Biochemist: The target is the transcription modulator YdgT from Symbiopectobacterium: MTTAEYLLKFRKVNTLDSLEKLYDHLNYSLTDNKEIINMSRAADHRRAELSTGGKLYDLGCIPKSVWRFVL

The starting nanobody, numbered sequentially along its chain, is: QVQLVESGGGVVQPGRSLRLSCAASGFTFDYGADGWYRQAPGKQRELVASIRSPADIINYADSVKGRFTISRDNSKNTMYLQMNSLKPEDTAVYYCAKSFSYTGRGKNYWGQGTQVTVSS

Here is the predicted structure of the unmutated complex.
């Protein structure tokens, strides 16, 4: 799956707690490096959205200043 | 296809310096959580220094603060560890590590390691 397709999955959840549960499940089950990279990137994108009040960003469009709030 | 190769280790006297390099293939150091770890004989592997990109947040173990500097050169696809004022307790195998998560969660990818020995 692409990063965009993984982001659609992560956007179905709206709290950091539910995001981390979905991330942990996928991270445990995936073994292909391309899938892990795409999934990890999408999860980070959704973490950033949820860390800033749920504002949606297009892929690649999160400002550097927002990343400071992602823990 | 994800590969990290450490180099620059050696045997040096206390108070000297070494610069370690971590060359990457199959990915770039421009995103994620990257770092240097070390493992001395009979001890657990410990974090030495890390960079989280793109915010460029850097962290060091207390034992190396002020002596070691982590950096990267994205044009060479290489991460570095400058180790100054080396002490015998810095003797270890040094590993570079990659996480594709910005938060450092999940699977780490490791190099083979490079030996650093500090002895008189």
């Amino acid at each position: 799956m692409t990063t965009a397709e993984y982001l659609l999955k992560f956007r179905k959840v709206n709290t950091l707690d539910s995001l981390e549960k979905l991330y942990d499940h996928l991270n445990y089950s995936l073994t292909d490096n391309k899938e892990i990279i795409n999934m990890s990137r999408a999860a980070d994108h959704r973490r950033a959205e949820l860390s800033t009040g749920g504002k949606l960003y297009d892929l690649g469009c999160i400002p550097k200043s927002v990343w400071r709030f992602v823990l | 296809q994800v590969q990290l190769v450490e180099s620059g280790g050696g045997v040096v006297q206390p108070g000297r310096s070494l610069r370690l390099s971590c060359a990457a293939s199959g990915f770039t150091f421009d995103y994620g959580a990257d770092g240097w770890y070390r493992q001395a004989p009979g001890k657990q592997r410990e974090l030495v220094a890390s960079i989280r990109s793109p915010a460029d947040i850097i962290n060091y173990a207390d034992s190396v603060k002020g002596r070691f500097t982590i950096s990267r050169d994205n044009s060479k696809n290489t991460m570095y560890l400058q180790m100054n004022s080396l002490k015998p307790e810095d003797t270890a195998v040094y590993y570079c590590a990659k996480s594709f998560s910005y938060t450092g969660r999940g699977k780490n990818y490791w190099g083979q390691g490079t030996q650093v020995t500090v002895s008189s």

Structural biologist: All the structures and binding effects we discuss are inferred by computation, not measured.

Biochemist: Could changing the binder's D to Y at position 56 and R to V at position 105 boost affinity?

Structural biologist: No, predicted binding falls. D56 in CDR2 forms a salt bridge with target K64, whereas tyrosine finds no stable partner. In CDR3, valine still touches target Y23 but gives up R105's backbone hydrogen bond to it and the salt bridge with target E20. Losing charge pairs probably hurts, though the blame can't be divided.

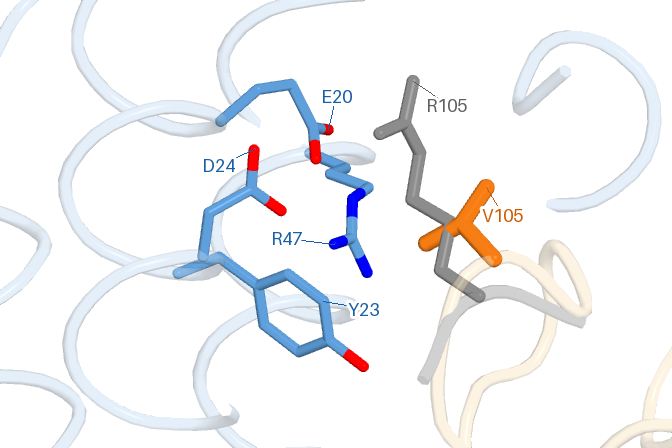
R to V at position 105, with the old side chain gray, the new one orange, and target E20, Y23, D24 and R47 blue. Only one of the repeated predictions is pictured each time, with dashes for its possible hydrogen bonds; a bond that most other predictions lack is treated as absent in the text.

Biochemist: Can F to Y at position 100 be regarded as beneficial?

Structural biologist: No, it is predicted to be detrimental. Either ring rests against target I37, but elsewhere binder R52 loses its hydrogen bond to the backbone of target V70. The local contacts don't explain the setback.

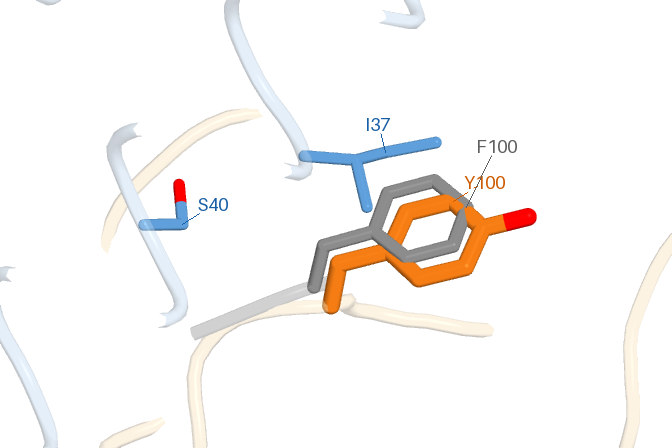
F to Y at position 100, beside target I37 and S40.

Biochemist: Which way does affinity move with Y to M at position 102?

Structural biologist: Upward, in the prediction, so this mutant becomes the running best. The CDR3 tyrosine lies against target D44, W67 and V70 and hydrogen-bonds to W67's backbone. Methionine keeps the bond from its own backbone to D44 and settles against target W67 and L71.

Its flexibility may let the binder reseat: salt bridges form from binder D30 to target R41 and binder R105 to target D24, and binder I57 reaches L71. That apparently outweighs binder Y31 and P54 leaving W67 and binder R52 losing its bond to V70.

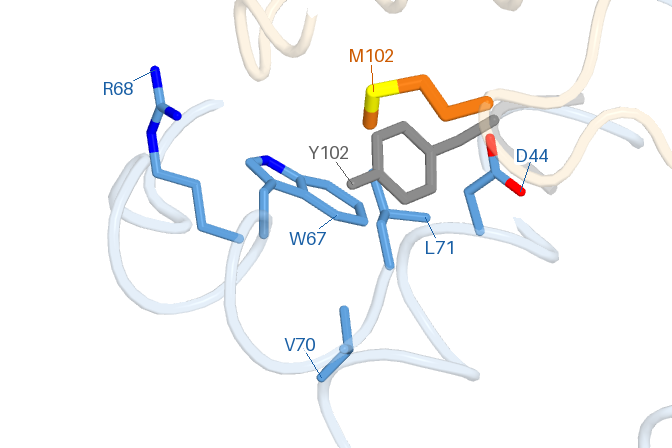
Y to M at position 102, among target D44, W67, R68, V70 and L71.

Biochemist: Rank R to Y at position 105 plus K to T at position 107 against the running best. Which binds more strongly?

Structural biologist: Neither; their predicted binding looks equivalent. Binder R105's contacts with target E20, Y23 and D24 vanish, as does K107's glancing touch on target N27, and neither replacement engages steadily. New packing of binder R52 on target L71 and binder F100 on target N33 and I36 may compensate. The mutations aren't kept.

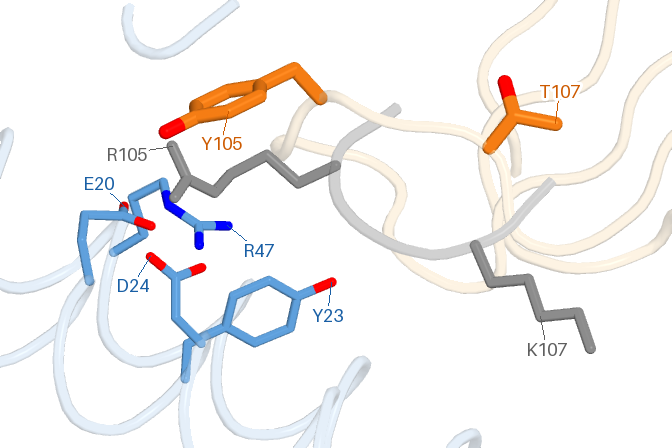
R to Y at position 105 and K to T at position 107, with target E20, Y23, D24 and R47.

Biochemist: For A to Y at position 55 with M to K at position 102, what is the direction of any change?

Structural biologist: Steeply downward, as modelled. Binder A55 touches target W67 and makes a backbone hydrogen bond to target R68. Tyrosine contacts W67 and target K64, but that bond goes, along with binder D56's salt bridge to K64. Lysine keeps methionine's contacts while bringing a charge near the hydrophobic W67 and L71. Either crowding in CDR2 or that charge could be responsible.

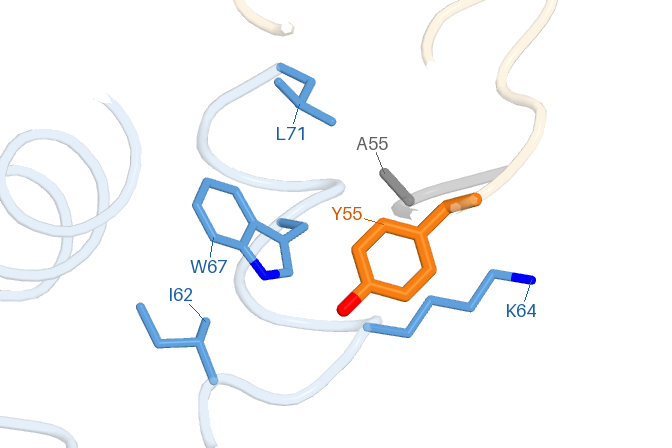
A to Y at position 55, near target I62, K64, W67 and L71.

Biochemist: Could F to Y at position 100 together with T to S at position 103 strengthen binding?

Structural biologist: No, they are expected to weaken it. Tyrosine adds target I36 to the I37 contact, and serine, like threonine, only grazes target D44, R47 and L71. The cost may lie elsewhere: binder V2 and Y109 lose contacts with target N33, and binder R105 loses its bridge to target D24.

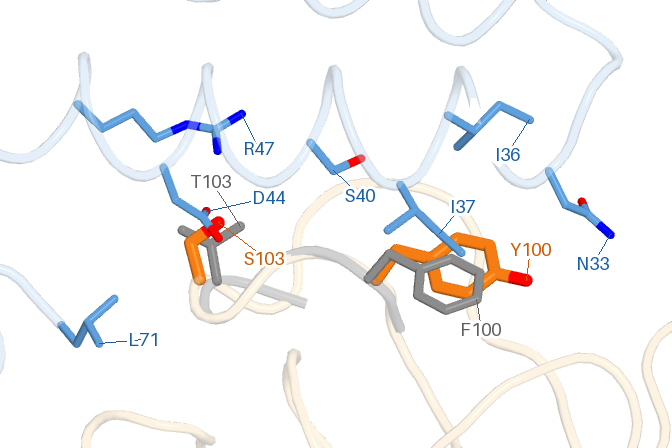
F to Y at position 100 and T to S at position 103, with target N33, I36, I37, D44, R47 and L71.

Biochemist: Do P to Y at position 54 and S to M at position 101 count as beneficial?

Structural biologist: No, the pair is predicted to be highly detrimental. Where proline just brushes target K64, tyrosine reaches target W67 and bonds to the backbone of target G60. Methionine trades serine's hydrogen bond to target D44 for packing against target Y23, S40 and D44, while binder R105 loses hold of Y23. Bulk in a small polar site is a plausible cause, though it isn't isolated here.

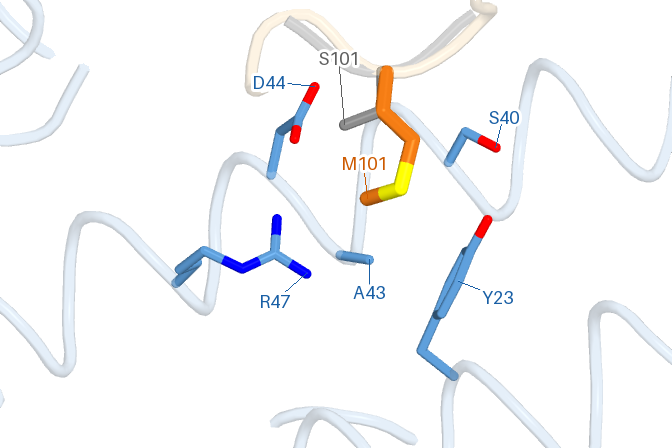
S to M at position 101, among target Y23, S40, A43, D44 and R47.

Biochemist: Where does affinity go with A to G at position 55 and M to Y at position 102?

Structural biologist: Computed affinity drops sharply. Glycine loses alanine's contacts with target W67 and R68 and merely skims target K64. Tyrosine resumes its original contacts, and the links from binder D30 to target R41 and binder I57 to target L71 disappear. This reverses the earlier gain, and glycine may also loosen CDR2.

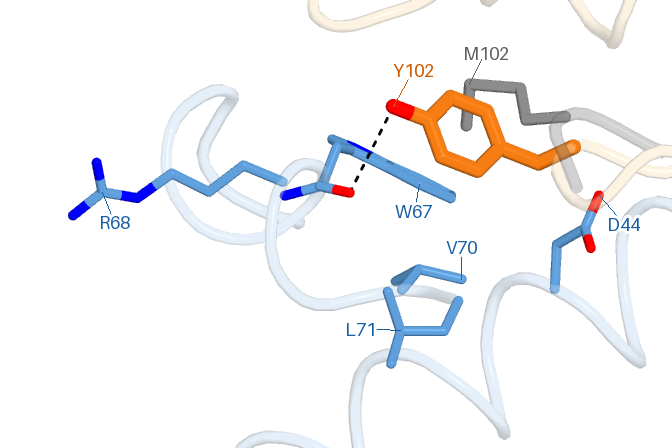
M to Y at position 102, with target D44, W67, R68, V70 and L71.

Biochemist: How does F to Y at position 100 alone rank against the running best, now that it carries M102?

Structural biologist: They look about equal in predicted binding, so F100 stays. Tyrosine touches target I36 as well as I37, with no evident benefit. The same mutation hurts the starting design, so its effect seems to depend on the surrounding loop.

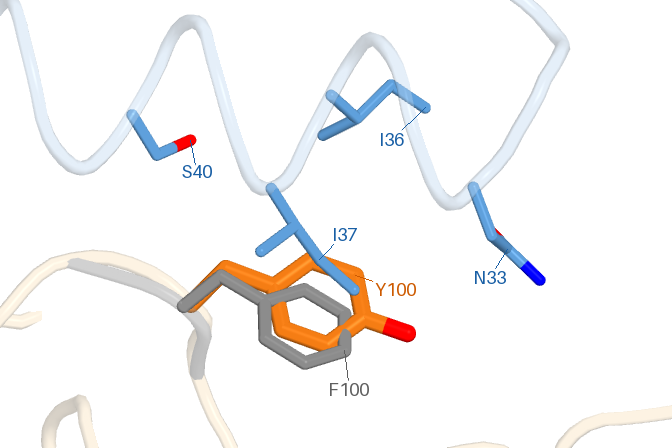
F to Y at position 100, beside target N33, I36, I37 and S40.

Biochemist: For M to N at position 102 with Y to S at position 109, which way does binding change, if at all?

Structural biologist: Upward: predicted binding improves, and both mutations enter the running best. Asparagine keeps the backbone bond to target D44 and the contact with target W67, and lies against D44 instead of target L71. Serine gives up Y109's hydrogen bond to target N33.

Binder P54, T103 and R105 gain packing on target W67, L71 and R47 respectively, although the salt bridges to target R41 and D24 go. A compact, neutral amide may suit the boundary between an acid and an aromatic ring, but neither mutation can take sole credit.

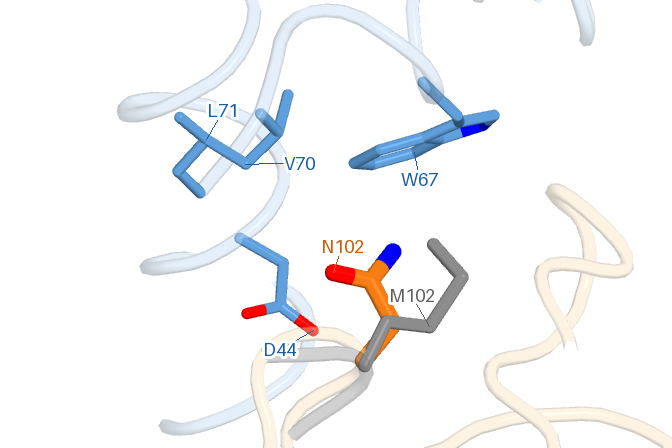
M to N at position 102, with target D44, W67, V70 and L71.

Biochemist: Could Y to D at position 31 raise affinity?

Structural biologist: No, it is predicted to lower it greatly. Y31 in CDR1 lies against target R41 and D44 and hydrogen-bonds to D44. Aspartate gains a salt bridge with R41, but sacrifices the ring and that hydrogen bond, and probably repels D44.

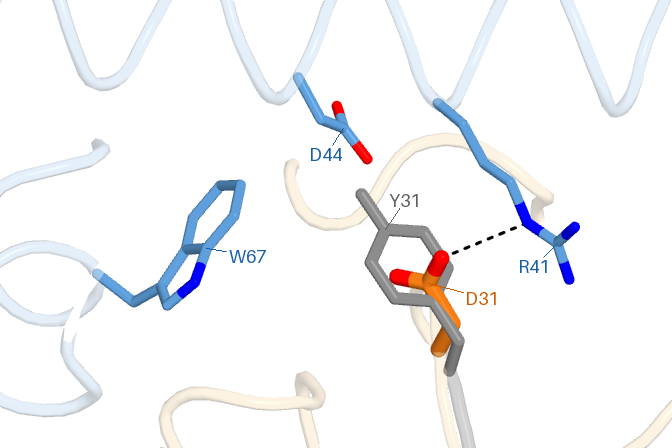
Y to D at position 31, near target R41, D44 and W67.

Biochemist: Can S to N at position 101 be considered helpful?

Structural biologist: No, it is very harmful to modelled binding. Asparagine bonds to target Y23 instead of D44. Meanwhile binder G106 loses its backbone bond to Y23, and binder R105 its bond to the backbone of target L71. Even a modestly larger polar residue seems to upset this network.

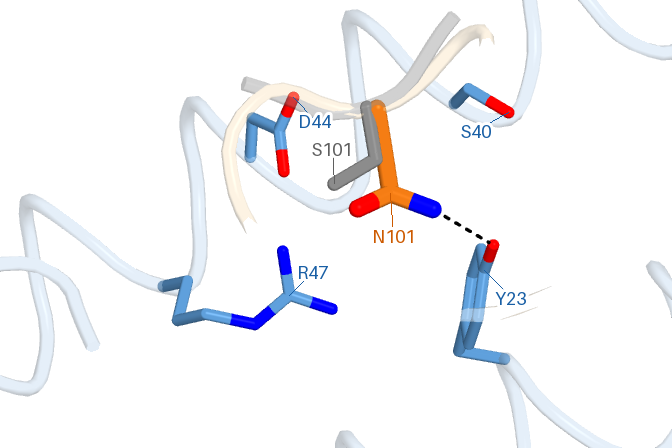
S to N at position 101, among target Y23, S40, D44 and R47.

Biochemist: Which direction does affinity take with I to D at position 57 and N to D at position 102?

Structural biologist: Far downward, by prediction. In the running best, I57 touches target R68, and N102 sits against target D44 and W67. The mutant can't be placed reliably on the target, so its contacts are unknown. Repulsion between binder D102 and target D44 is only a chemical guess.

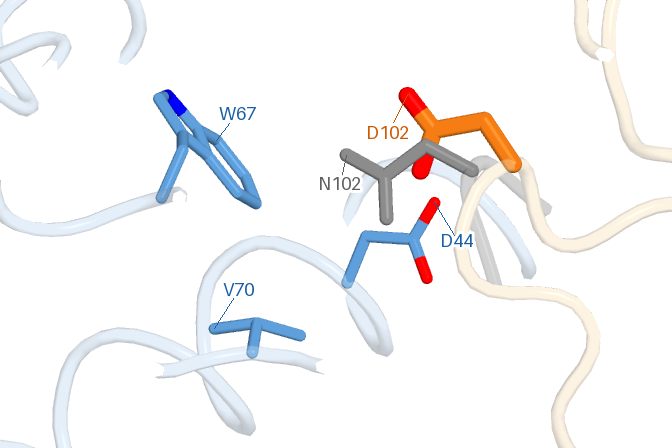
N to D at position 102, with target D44, W67 and V70.

Biochemist: Which binds more strongly, the running best or a mutant with Y to F at position 31 and F to Y at position 100?

Structural biologist: The running best, by a wide predicted margin. F31 keeps the packing on target R41 and D44 and adds target W67, but has no hydroxyl to bond with D44. Position 100 touches target I37 either way. The missing bond is a reasonable suspect, though Y100 may contribute.

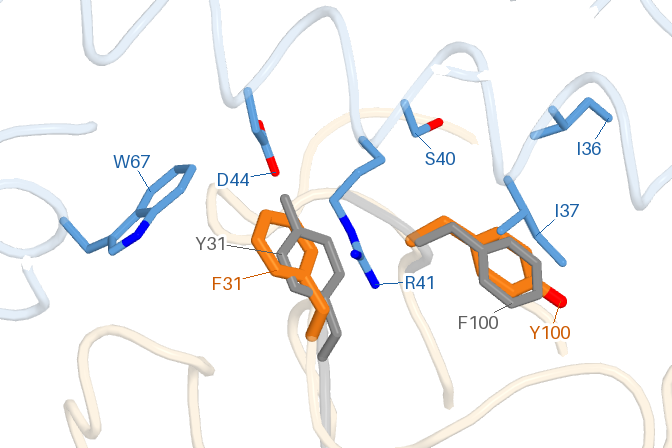
Y to F at position 31 and F to Y at position 100, with target I36, I37, S40, R41, D44 and W67.

Biochemist: For Y to M at position 31, what is the direction of any change?

Structural biologist: Downward: computed binding deteriorates badly. Like phenylalanine, methionine contacts target R41, D44 and W67 without hydrogen-bonding to D44. Every replacement at this position loses that bond, which suggests packing alone is insufficient.

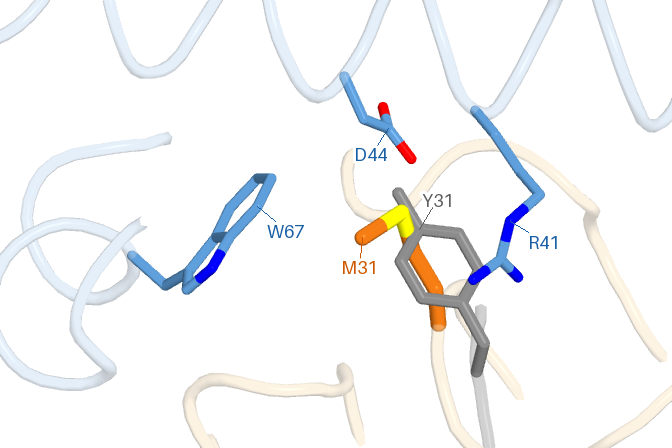
Y to M at position 31, beside target R41, D44 and W67.

Biochemist: Could N to L at position 102 boost binding?

Structural biologist: No, a large reduction is predicted. Leucine retains asparagine's contacts and adds target L71, yet binder R105 loses its bond to L71's backbone and binder G106 its bond to target Y23. Since methionine outperforms tyrosine here, hydrophobicity alone is an unlikely explanation; leucine's shape may shift the loop.

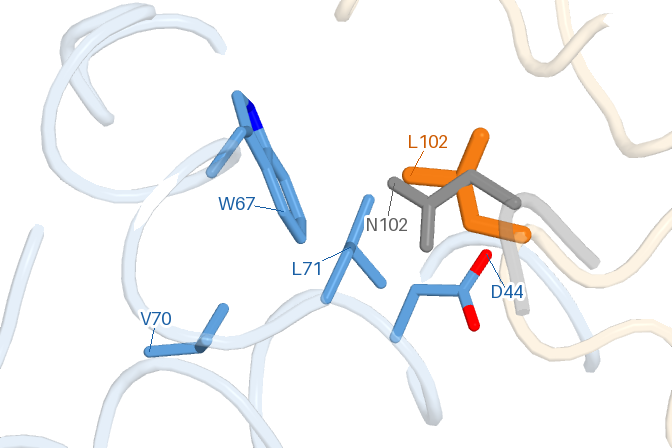
N to L at position 102, among target D44, W67, V70 and L71.

Biochemist: Can R to W at position 105 be regarded as beneficial?

Structural biologist: No, it is strongly detrimental in the prediction. Tryptophan spreads over target L19, E20, Y23, A43 and R47 and removes a positive charge from beside R47. However, it loses arginine's salt bridge to E20 and the hydrogen bonds to target Y23 and L71. Broader packing apparently can't replace them.

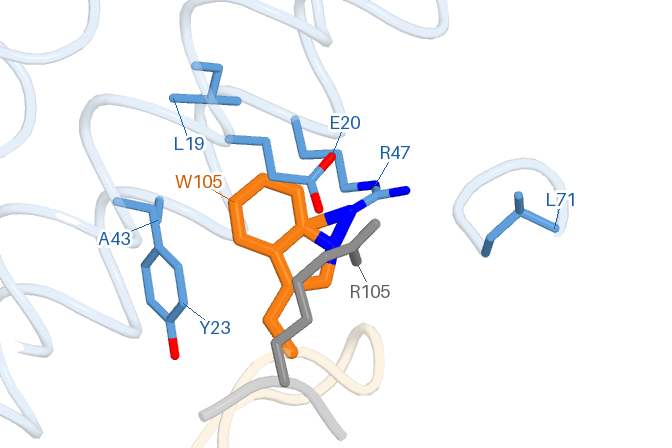
R to W at position 105, with target L19, E20, Y23, A43, R47 and L71.

Biochemist: Which design is best overall?

Structural biologist: The one carrying Y to N at position 102 and Y to S at position 109. It is predicted to bind better than the start, with a confidently modelled interface: QVQLVESGGGVVQPGRSLRLSCAASGFTFDYGADGWYRQAPGKQRELVASIRSPADIINYADSVKGRFTISRDNSKNTMYLQMNSLKPEDTAVYYCAKSFSNTGRGKNSWGQGTQVTVSS

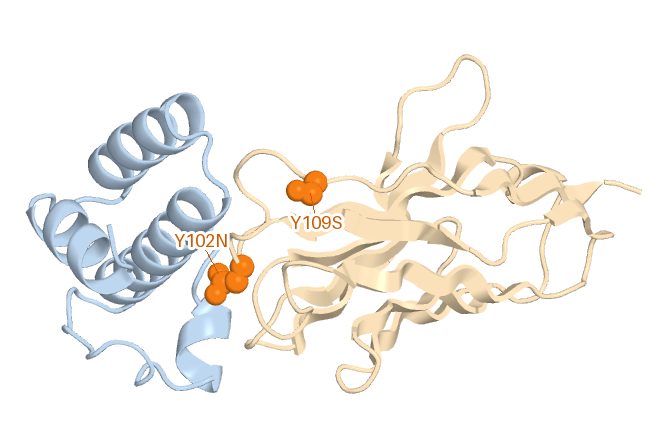
The final complex, with the target pale blue, the binder pale orange, and the changed side chains N102 and S109 as orange spheres.

Biochemist: So what does this target want from a binder?

Structural biologist: The predictions favor neutral hydrogen-bond donors around target D44: the binder's tyrosine at 31, a small serine at 101, and the backbone at 102. Asparagine is the preferred side chain at 102, with the caveat that it arrives together with serine at 109.

Around that core, they favor binder P54 and A55 against target W67, I57 against target R68, T103 against target L71, and phenylalanine at 100 on target I37, where a hydroxyl brings no gain. Binder D56 and R105 supply charges complementary to target K64 and E20, although one double mutant holds level without R105.

They argue against acidic residues near target D44 and, on the binder, larger side chains at 101, leucine at 102 and tryptophan at 105. Above all, they disfavor trading well-placed hydrogen bonds for extra packing.